# Side-chain changes in a minibinder for a DUF6924 protein

The target is a DUF6924 domain-containing protein from Planctomycetia.

Target sequence: MKYTHRAYVVIIALLTGCGVPPNQMTDQDEQNPWVIRIDFTDNEKWAVVCDLIAAPQIDIGQKIYAYVQYKDEKRYADMDCHELVQSLPNDYPGFFCFMVDATTLNDDEHPILVVGFSPNSVEMEDYQRTPKQTPLSEIKTFRAIPATIQSIENNLSIANMDFEDFADSVDSDGVFRGFPR

Starting binder: MKKLKRTLEIMIKILEKMLDDHEDPEKISTKPQRAKDKAERLLKDDDISEDEFAQLVNKFFGAIADLIDMIKSI

Backbone model:
């Protein structure tokens, strides 16, 4: 097993330089999930959290990025996750988003509220619904530190993992800090 | 676009090797197979823009990094 891991890492490292920073892909940005400002009491802390989310994660010889849109609009102020999902546009891209609220700003680890609203059914007709059509019982959340937003966004956007893969991997305090290493 | 498609083909081979190396379904589960299936579908998608394709390919780096970490923890 240990030799197999080295083979994967060596092959992946040969692909160095394939990463694309988020700021270079303006047309694609509209398809990316949202990081939404909820607390407007501190502009500098908001900026710090955004910088922490945007920072590349160094793994397997690659700079790996979260691909998100930042929504700094007062209309979302003080919303909870249920209100927020009901306010999303009908053409919202995907079934998850990130909320930066007072808990995020005031905790030293800046735990971000990750919100999932995908159908409980695996049947595809339910995946045509808009965010506003989401039953309250199908809105789920967990907290995650900013460095892990890259992992959450990448895996959920390509749909190779489910929201529960992250929600069931939080630490005992309810915060996702990454998969075991 | 040729380079991006070649990169994705290499990622598919890495995922195939993960599946071949780990025959315990309870430990490796379906995640490498799901990632492989999604990558193969992306490779065949003719309606996708180059920008969207590139960004999705880059997201597969994150997925593979996490899969490697999961394999290490077994």
């Amino acid at each position: 097993m240990k030799y197999t891991h080295r083979a994967y890492v060596v092959i992946i490292a040969l692909l160095t330089g394939c990463g694309v920073p988020p700021n270079q892909m303006t047309d694609q940005d509209e398809q990316n999930p949202w990081v939404i400002r909820i607390d407007f009491t501190d502009n500098e802390k908001w900026a710090v959290v955004c910088d922490l989310i945007a920072a590349p994660q160094i793994d397997i010889g690659q700079k790996i990025y979260a691909y998100v849109q930042y929504k700094d609009e007062k209309r979302y102020a003080d919303m909870d996750c249920h209100e927020l999902v009901q306010s999303l546009p009908n053409d919202y891209p995907g079934f998850f988003c990130f909320m930066v609220d007072a808990t995020t700003l005031n905790d030293d680890e800046h735990p971000i509220l990750v919100v999932g609203f995908s159908p409980n059914s695996v049947e595809m007709e339910d995946y045509q619904r808009t965010p506003k059509q989401t039953p309250l019982s199908e809105i789920k959340t967990f907290r995650a530190i900013p460095a892990t937003i890259q992992s959450i966004e990448n895996n959920l956007s390509i749909a190779n993992m489910d929201f529960e893969d992250f929600a069931d991997s939080v630490d005992s305090d309810g915060v996702f800090r990454g998969f075991p290493r | 676009m040729k380079k991006l498609k070649r990169t994705l083909e290499i990622m598919i081979k890495i995922l195939e090797k993960m599946l071949d190396d780990h025959e315990d379904p309870e430990k490796i589960s379906t995640k490498p197979q799901r990632a492989k299936d999604k990558a193969e579908r992306l490779l065949k998608d003719d309606d996708i823009s180059e920008d969207e394709f590139a960004q999705l390919v880059n997201k597969f780096f994150g997925a593979i990094a996490d899969l490697i970490d999961m394999i290490k923890s077994i």

All structures here are computed, and every binding outcome is inferred from them rather than measured.

## Met70Ile

Met70, in the binder's third helix, rests against target Met161 and Phe179. Does Met70Ile do anything to binding at all?

Result: Yes, it strengthens predicted binding. Ile70 keeps only the Phe179 contact, so the contacts do not explain the gain. This mutant becomes the parent, the design on which changes are made and judged.

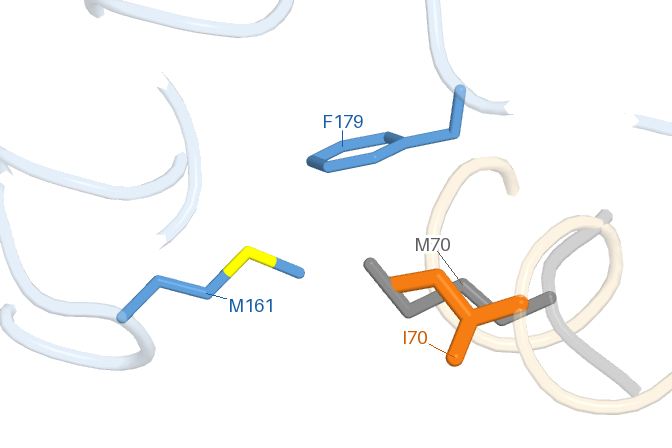
Met70Ile, with the old side chain in gray, the new one in orange, and target Met161 and Phe179 in blue. Here and below, any dashes link polar atoms that lie close in one sampled model; the text follows the consensus of the predictions, so the two can differ.

## Asp21Trp/Phe61Val

Binder Asp21, in the first helix, hydrogen-bonds to target Tyr8. Binder Phe61, in the third, nestles among target Ile12, Leu15, Ile60, Gln62 and Ile64. Is Asp21Trp/Phe61Val deleterious to binding?

Result: Yes, it is predicted to be highly deleterious, and the parent stays. Trp21 lies against target His5 and Tyr8 without the hydrogen bond, while Val61 reaches only target Ile64. Valine probably underfills a hydrophobic pocket, though either change could be responsible.

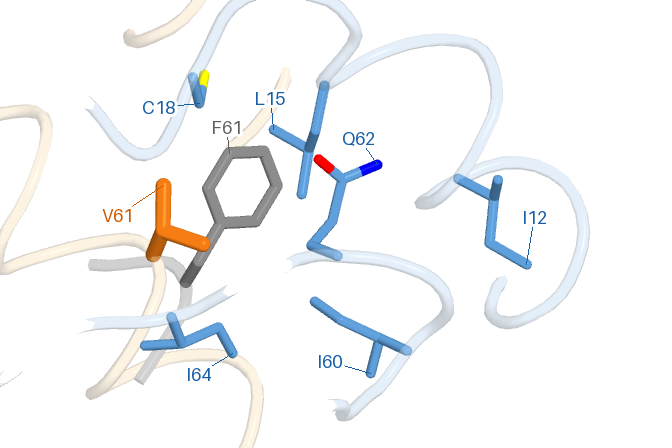
Phe61Val among target Ile12, Leu15, Ile60, Gln62 and Ile64.

## Glu23Leu/Lys59Arg

Binder loop residue Glu23 has no lasting target contact. Third-helix Lys59 forms a salt bridge with target Glu153 and touches Tyr67, Asn154, Ser157 and Ile158. Could Glu23Leu/Lys59Arg boost affinity?

Result: Yes, it is expected to boost binding, and both changes join the parent. Arg59 keeps lysine's contacts and adds a hydrogen bond to target Asn32, while Leu23 finds no partner. Binder Lys17 and Asp21 gain hydrogen bonds to the backbone of target Met1 and Tyr3. Arginine's broader set of donors may help, but neither change is tested alone.

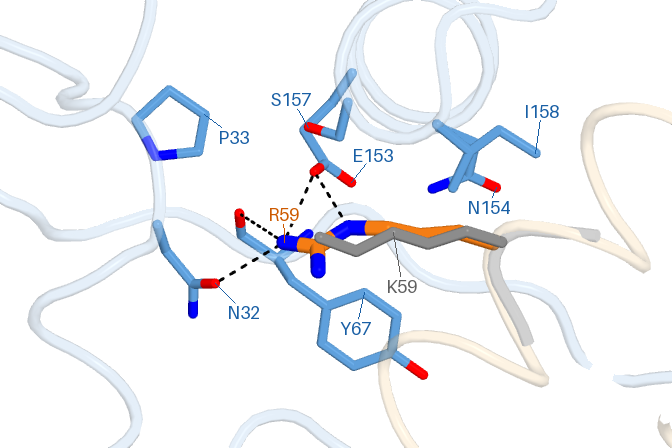
Lys59Arg with target Asn32, Tyr67, Glu153 and Ile158.

## Ala63Gly

The binder's third-helix Ala63 sits against target Ile158 and Asn160. Does Ala63Gly affect binding at all?

Result: Yes, it greatly weakens predicted binding and is dropped. Gly63 only grazes target Asn155, Ile158 and Asn160. Removing the methyl group probably leaves a gap, and glycine may also loosen the helix.

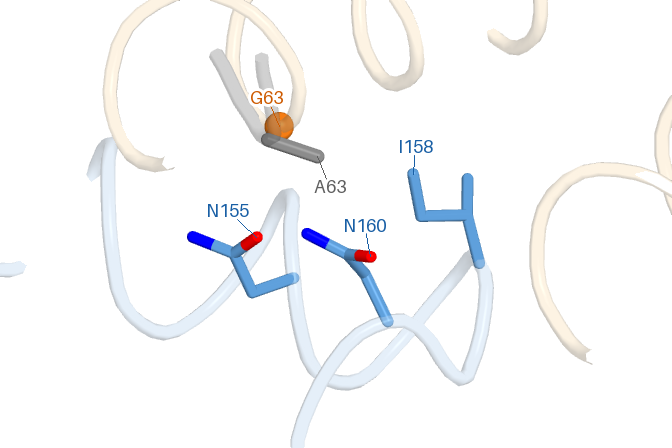
Ala63Gly beside target Asn155, Ile158 and Asn160.

## Ala35Leu/Val57Leu

Binder Ala35, in the second helix, touches target Asn160, while third-helix Val57 has no consistent target partner. Is Ala35Leu/Val57Leu harmful to binding?

Result: Yes, the predicted harm is large, and neither change is kept. Leu35 still meets target Asn160, and Leu57 reaches target Cys18, but binder Lys17 loses target Met1 and Tyr3. Extra bulk at either site may shift how the binder sits.

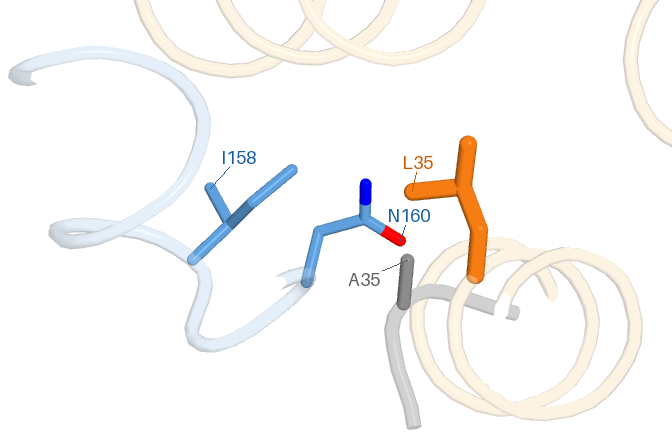
Ala35Leu beside target Ile158 and Asn160.

## Lys38Asn

In the binder's second helix, Lys38 hydrogen-bonds to the backbone of target Ser157 and leans on Ile158. Could Lys38Asn raise affinity?

Result: No, it is expected to reduce binding, so lysine stays. Asn38 bonds to the backbone of target Ile158 instead. It is probably too short to reproduce lysine's reach and packing.

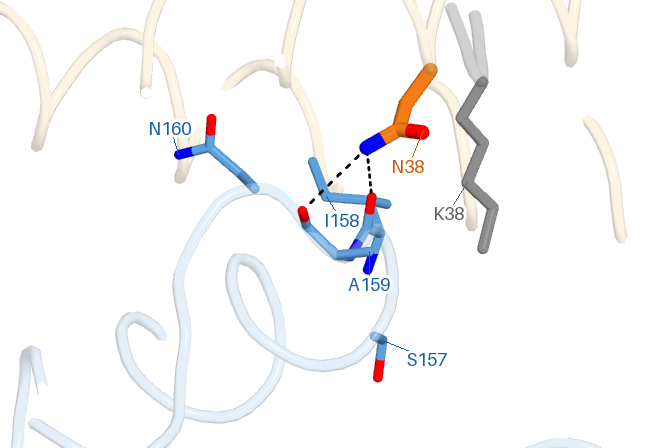
Lys38Asn with target Ser157, Ile158, Ala159 and Asn160.

## Lys38Asn/Asp66Ser

Binder Lys38 contacts target Ser157 and Ile158. Third-helix Asp66 hydrogen-bonds to target Ser151 and Asn155 and touches Phe179. Does Lys38Asn/Asp66Ser make any difference to binding?

Result: Yes, it weakens modelled binding, and the parent stands. Ser66 keeps both hydrogen-bond partners but loses Phe179, and Asn38 has no persistent target contact here. Shortening either side chain could contribute.

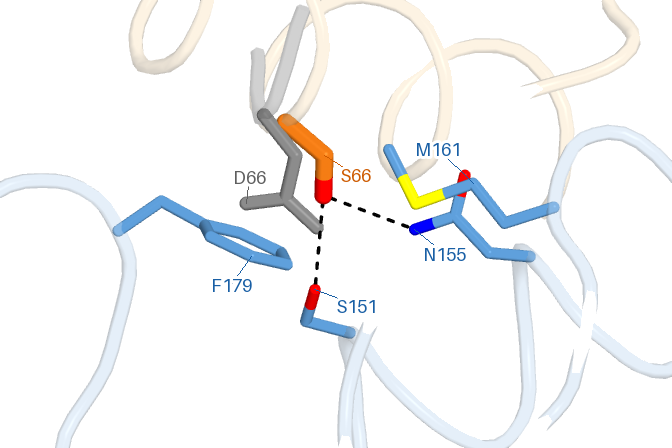
Asp66Ser with target Ser151, Asn155, Met161 and Phe179.

## Lys27Arg/Ala63Gly

Binder Lys27 lies in a loop without a regular target partner, while Ala63 meets target Ile158 and Asn160. Is Lys27Arg/Ala63Gly deleterious?

Result: Yes, severely so in the prediction, and both changes are discarded. Arg27 gains no contact, and Gly63 merely brushes target Asn155 and Asn160. Glycine is the likely cause, given its large effect alone.

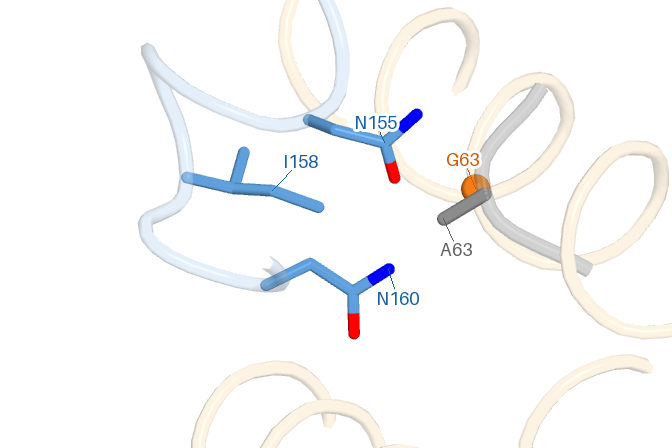
Ala63Gly near target Asn155, Ile158 and Asn160.

## Lys27Arg/Ala35Leu

The same binder loop change now accompanies one at Ala35, the neighbor of target Asn160. Could Lys27Arg/Ala35Leu tighten binding?

Result: No, predicted binding falls sharply, and the parent is retained. Arg27 again engages nothing on the target. Leu35 stays against Asn160, but binder Lys17 and Asp21 lose contacts at the target's N-terminus. Suspicion falls on Leu35, which this mutant shares with Ala35Leu/Val57Leu.

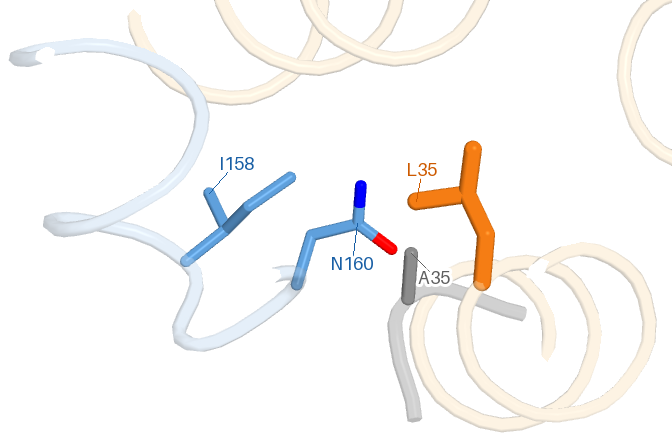
Ala35Leu near target Ile158 and Asn160.

## Asp66Ser

Binder Asp66 bonds to target Ser151 and Asn155 and rests on Phe179. Does Asp66Ser do anything by itself?

Result: Yes, it weakens predicted binding, so aspartate stays. Ser66 keeps all three partners this time, although binder residues 29 to 31 rearrange their target contacts. The local contacts do not explain the loss, but a neutral hydroxyl may form weaker hydrogen bonds than a carboxylate.

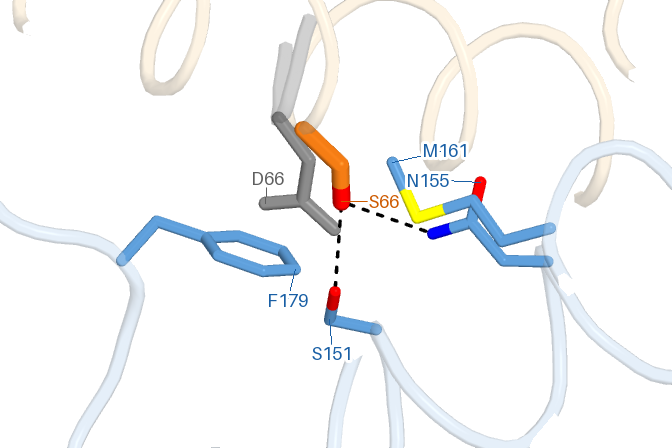
Asp66Ser beside target Ser151, Asn155 and Phe179.

## Ala35Leu

Binder Ala35 offers only a methyl side chain where it meets target Asn160. Is Ala35Leu deleterious alone?

Result: Yes, it is predicted to be strongly deleterious and is rejected. Leu35 still touches Asn160, but binder Ile14 loses target Tyr8, and binder Lys17 loses target Met1 and Tyr3. This change suffices for a large loss, probably because leucine is too bulky to sit here without displacing the binder.

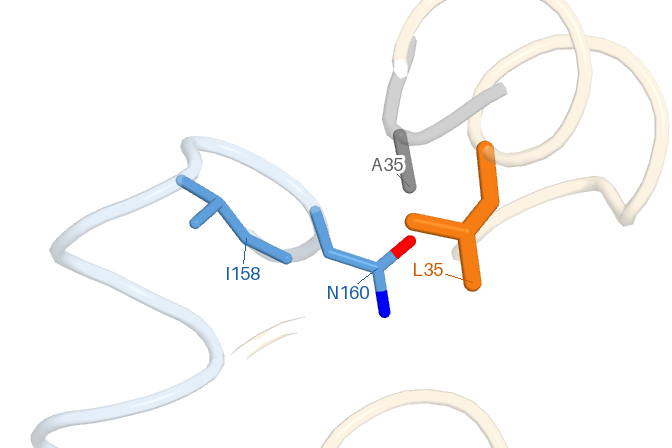
Ala35Leu with target Ile158 and Asn160.

## Ile68Arg

Ile68, in the binder's third helix, lies against target Tyr8 and Val9. Could Ile68Arg boost affinity?

Result: No, it is expected to reduce binding, and isoleucine remains. Arg68 forms a salt bridge with target Asp59 but approaches the positive charge of target Arg181. Repulsion and lost hydrophobic packing plausibly outweigh the new bridge.

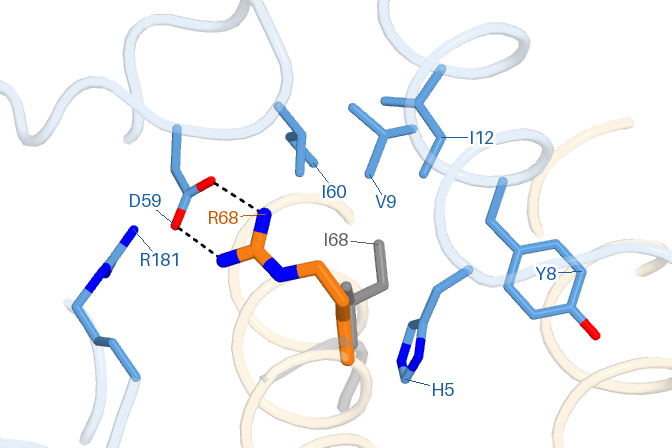
Ile68Arg with target Tyr8, Val9, Asp59 and Arg181.

## Asp21Tyr

In the current parent, Asp21 touches target Lys2 and hydrogen-bonds to the backbone of Tyr3. Does Asp21Tyr alter binding at all?

Result: Yes, computed binding is much weaker, and the change is dropped. Tyr21 holds no stable target contact, and binder Lys17 lets go of target Met1 and Tyr3. Together with the tryptophan mutant, this suggests that a small polar group suits the site better than a large ring.

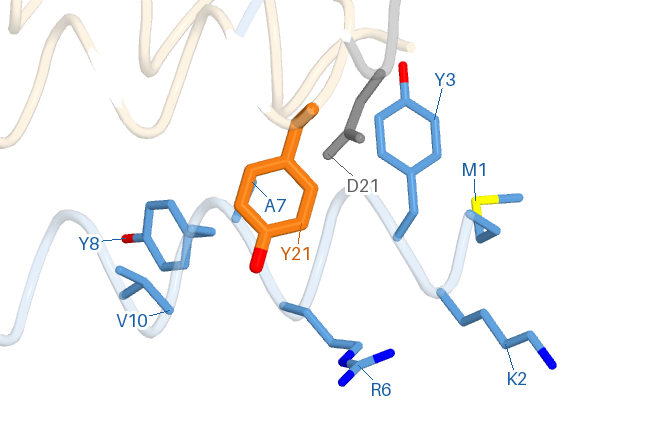
Asp21Tyr with target Met1, Lys2, Tyr3 and Tyr8.

## Ala35Leu/Lys38Asn

Binder Ala35 touches target Asn160, and Lys38, a helical turn away, contacts target Ser157 and Ile158. Is Ala35Leu/Lys38Asn detrimental?

Result: Yes, it is predicted to be detrimental, and the parent stays. Leu35 keeps Asn160, and Asn38 bonds to the backbone of target Ile158. The loss is milder than with Ala35Leu alone, for reasons the contacts leave unclear.

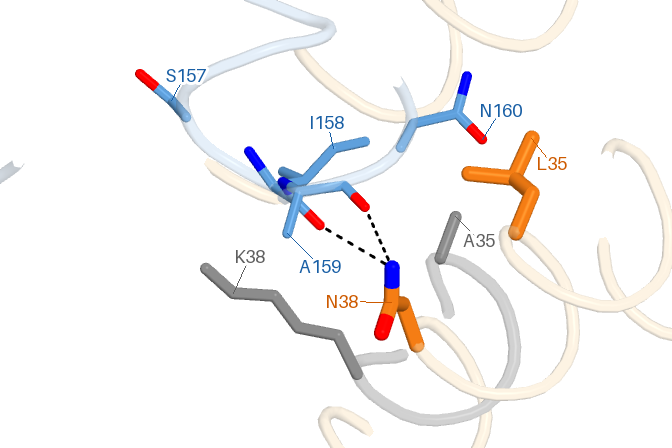
Ala35Leu and Lys38Asn with target Ser157, Ile158, Ala159 and Asn160.

## Lys38Asn/Phe61Tyr

Binder Lys38 meets target Ser157 and Ile158, while Phe61 sits among target Ile12, Leu15, Cys18, Ile60, Gln62 and Ile64. Could Lys38Asn/Phe61Tyr improve affinity?

Result: No, predicted binding declines, and neither change is adopted. Asn38 hydrogen-bonds to target Asn160 and the backbone of Ile158 and Ala159. Tyr61 bonds to the backbone of target Gly17 but loses Ile12 and Cys18. New hydrogen bonds apparently fail to repay lost packing, though tyrosine's share is uncertain because Lys38Asn is unfavorable alone.

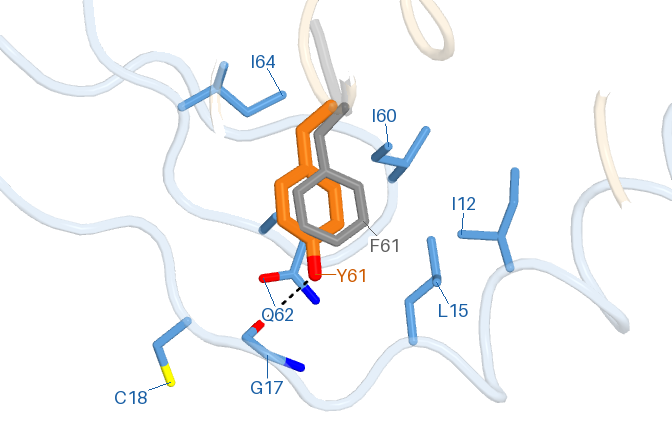
Phe61Tyr with target Ile12, Leu15, Gly17, Cys18 and Ile64.

## His22Tyr

His22, in the binder's first helix, rests on target Tyr8 and hydrogen-bonds to it. Does His22Tyr have any effect on binding?

Result: Yes, it greatly weakens predicted binding and is not kept. Tyr22 has no lasting target contact, binder Ile10 loses target Leu15, and binder Ile14 loses target Tyr8 and Ile12. The larger ring may disturb how the whole first helix docks.

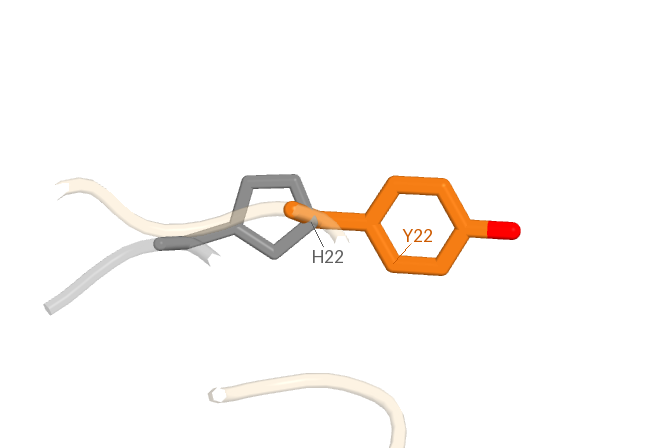
His22Tyr, with the old binder overlaid on the new pose and no target residue close enough to draw.

## The final design and what the target wants

The best design overall is Glu23Leu/Lys59Arg/Met70Ile. It is predicted to bind far better than the starting binder, and its interface is modelled with confidence.

Final binder: MKKLKRTLEIMIKILEKMLDDHLDPEKISTKPQRAKDKAERLLKDDDISEDEFAQLVNRFFGAIADLIDIIKSI

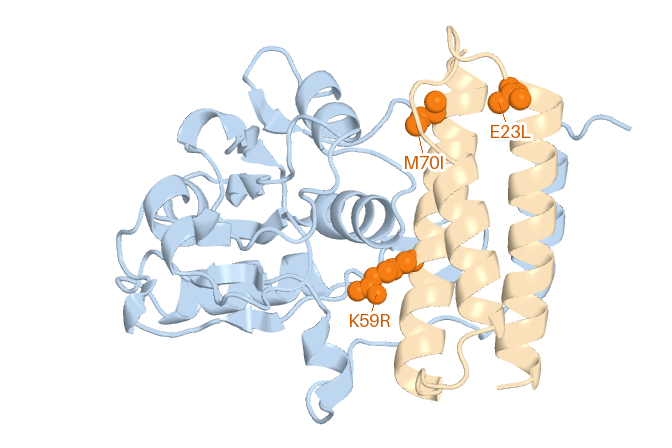
The final complex, with the target in pale blue, the binder in pale orange, and binder Leu23, Arg59 and Ile70 as orange spheres.

The predictions favor hydrophobic packing along the binder's third helix: Phe61 in the pocket around target Ile12, Leu15 and Ile64, Ile68 against target Tyr8 and Val9, and Ile70 against target Phe179. Near target Asn160, they favor alanine at binder positions 35 and 63.

Among polar residues, they favor binder Asp21 and His22 facing the target's N-terminal segment, Lys38 reaching the backbone of target Ser157, and Asp66 bonding to target Ser151 and Asn155. Binder Arg59, linking target Asn32 and Glu153, also appears suitable, although it arrives together with Leu23.

In the binder, the predictions argue against large aromatic replacements at 21 and 22, leucine at 35, glycine at 63, shorter side chains at 38 and 66, arginine at 68, and probably valine at 61. In these mutants, a new hydrogen bond or salt bridge that comes at the cost of the residue's existing packing does not improve predicted binding.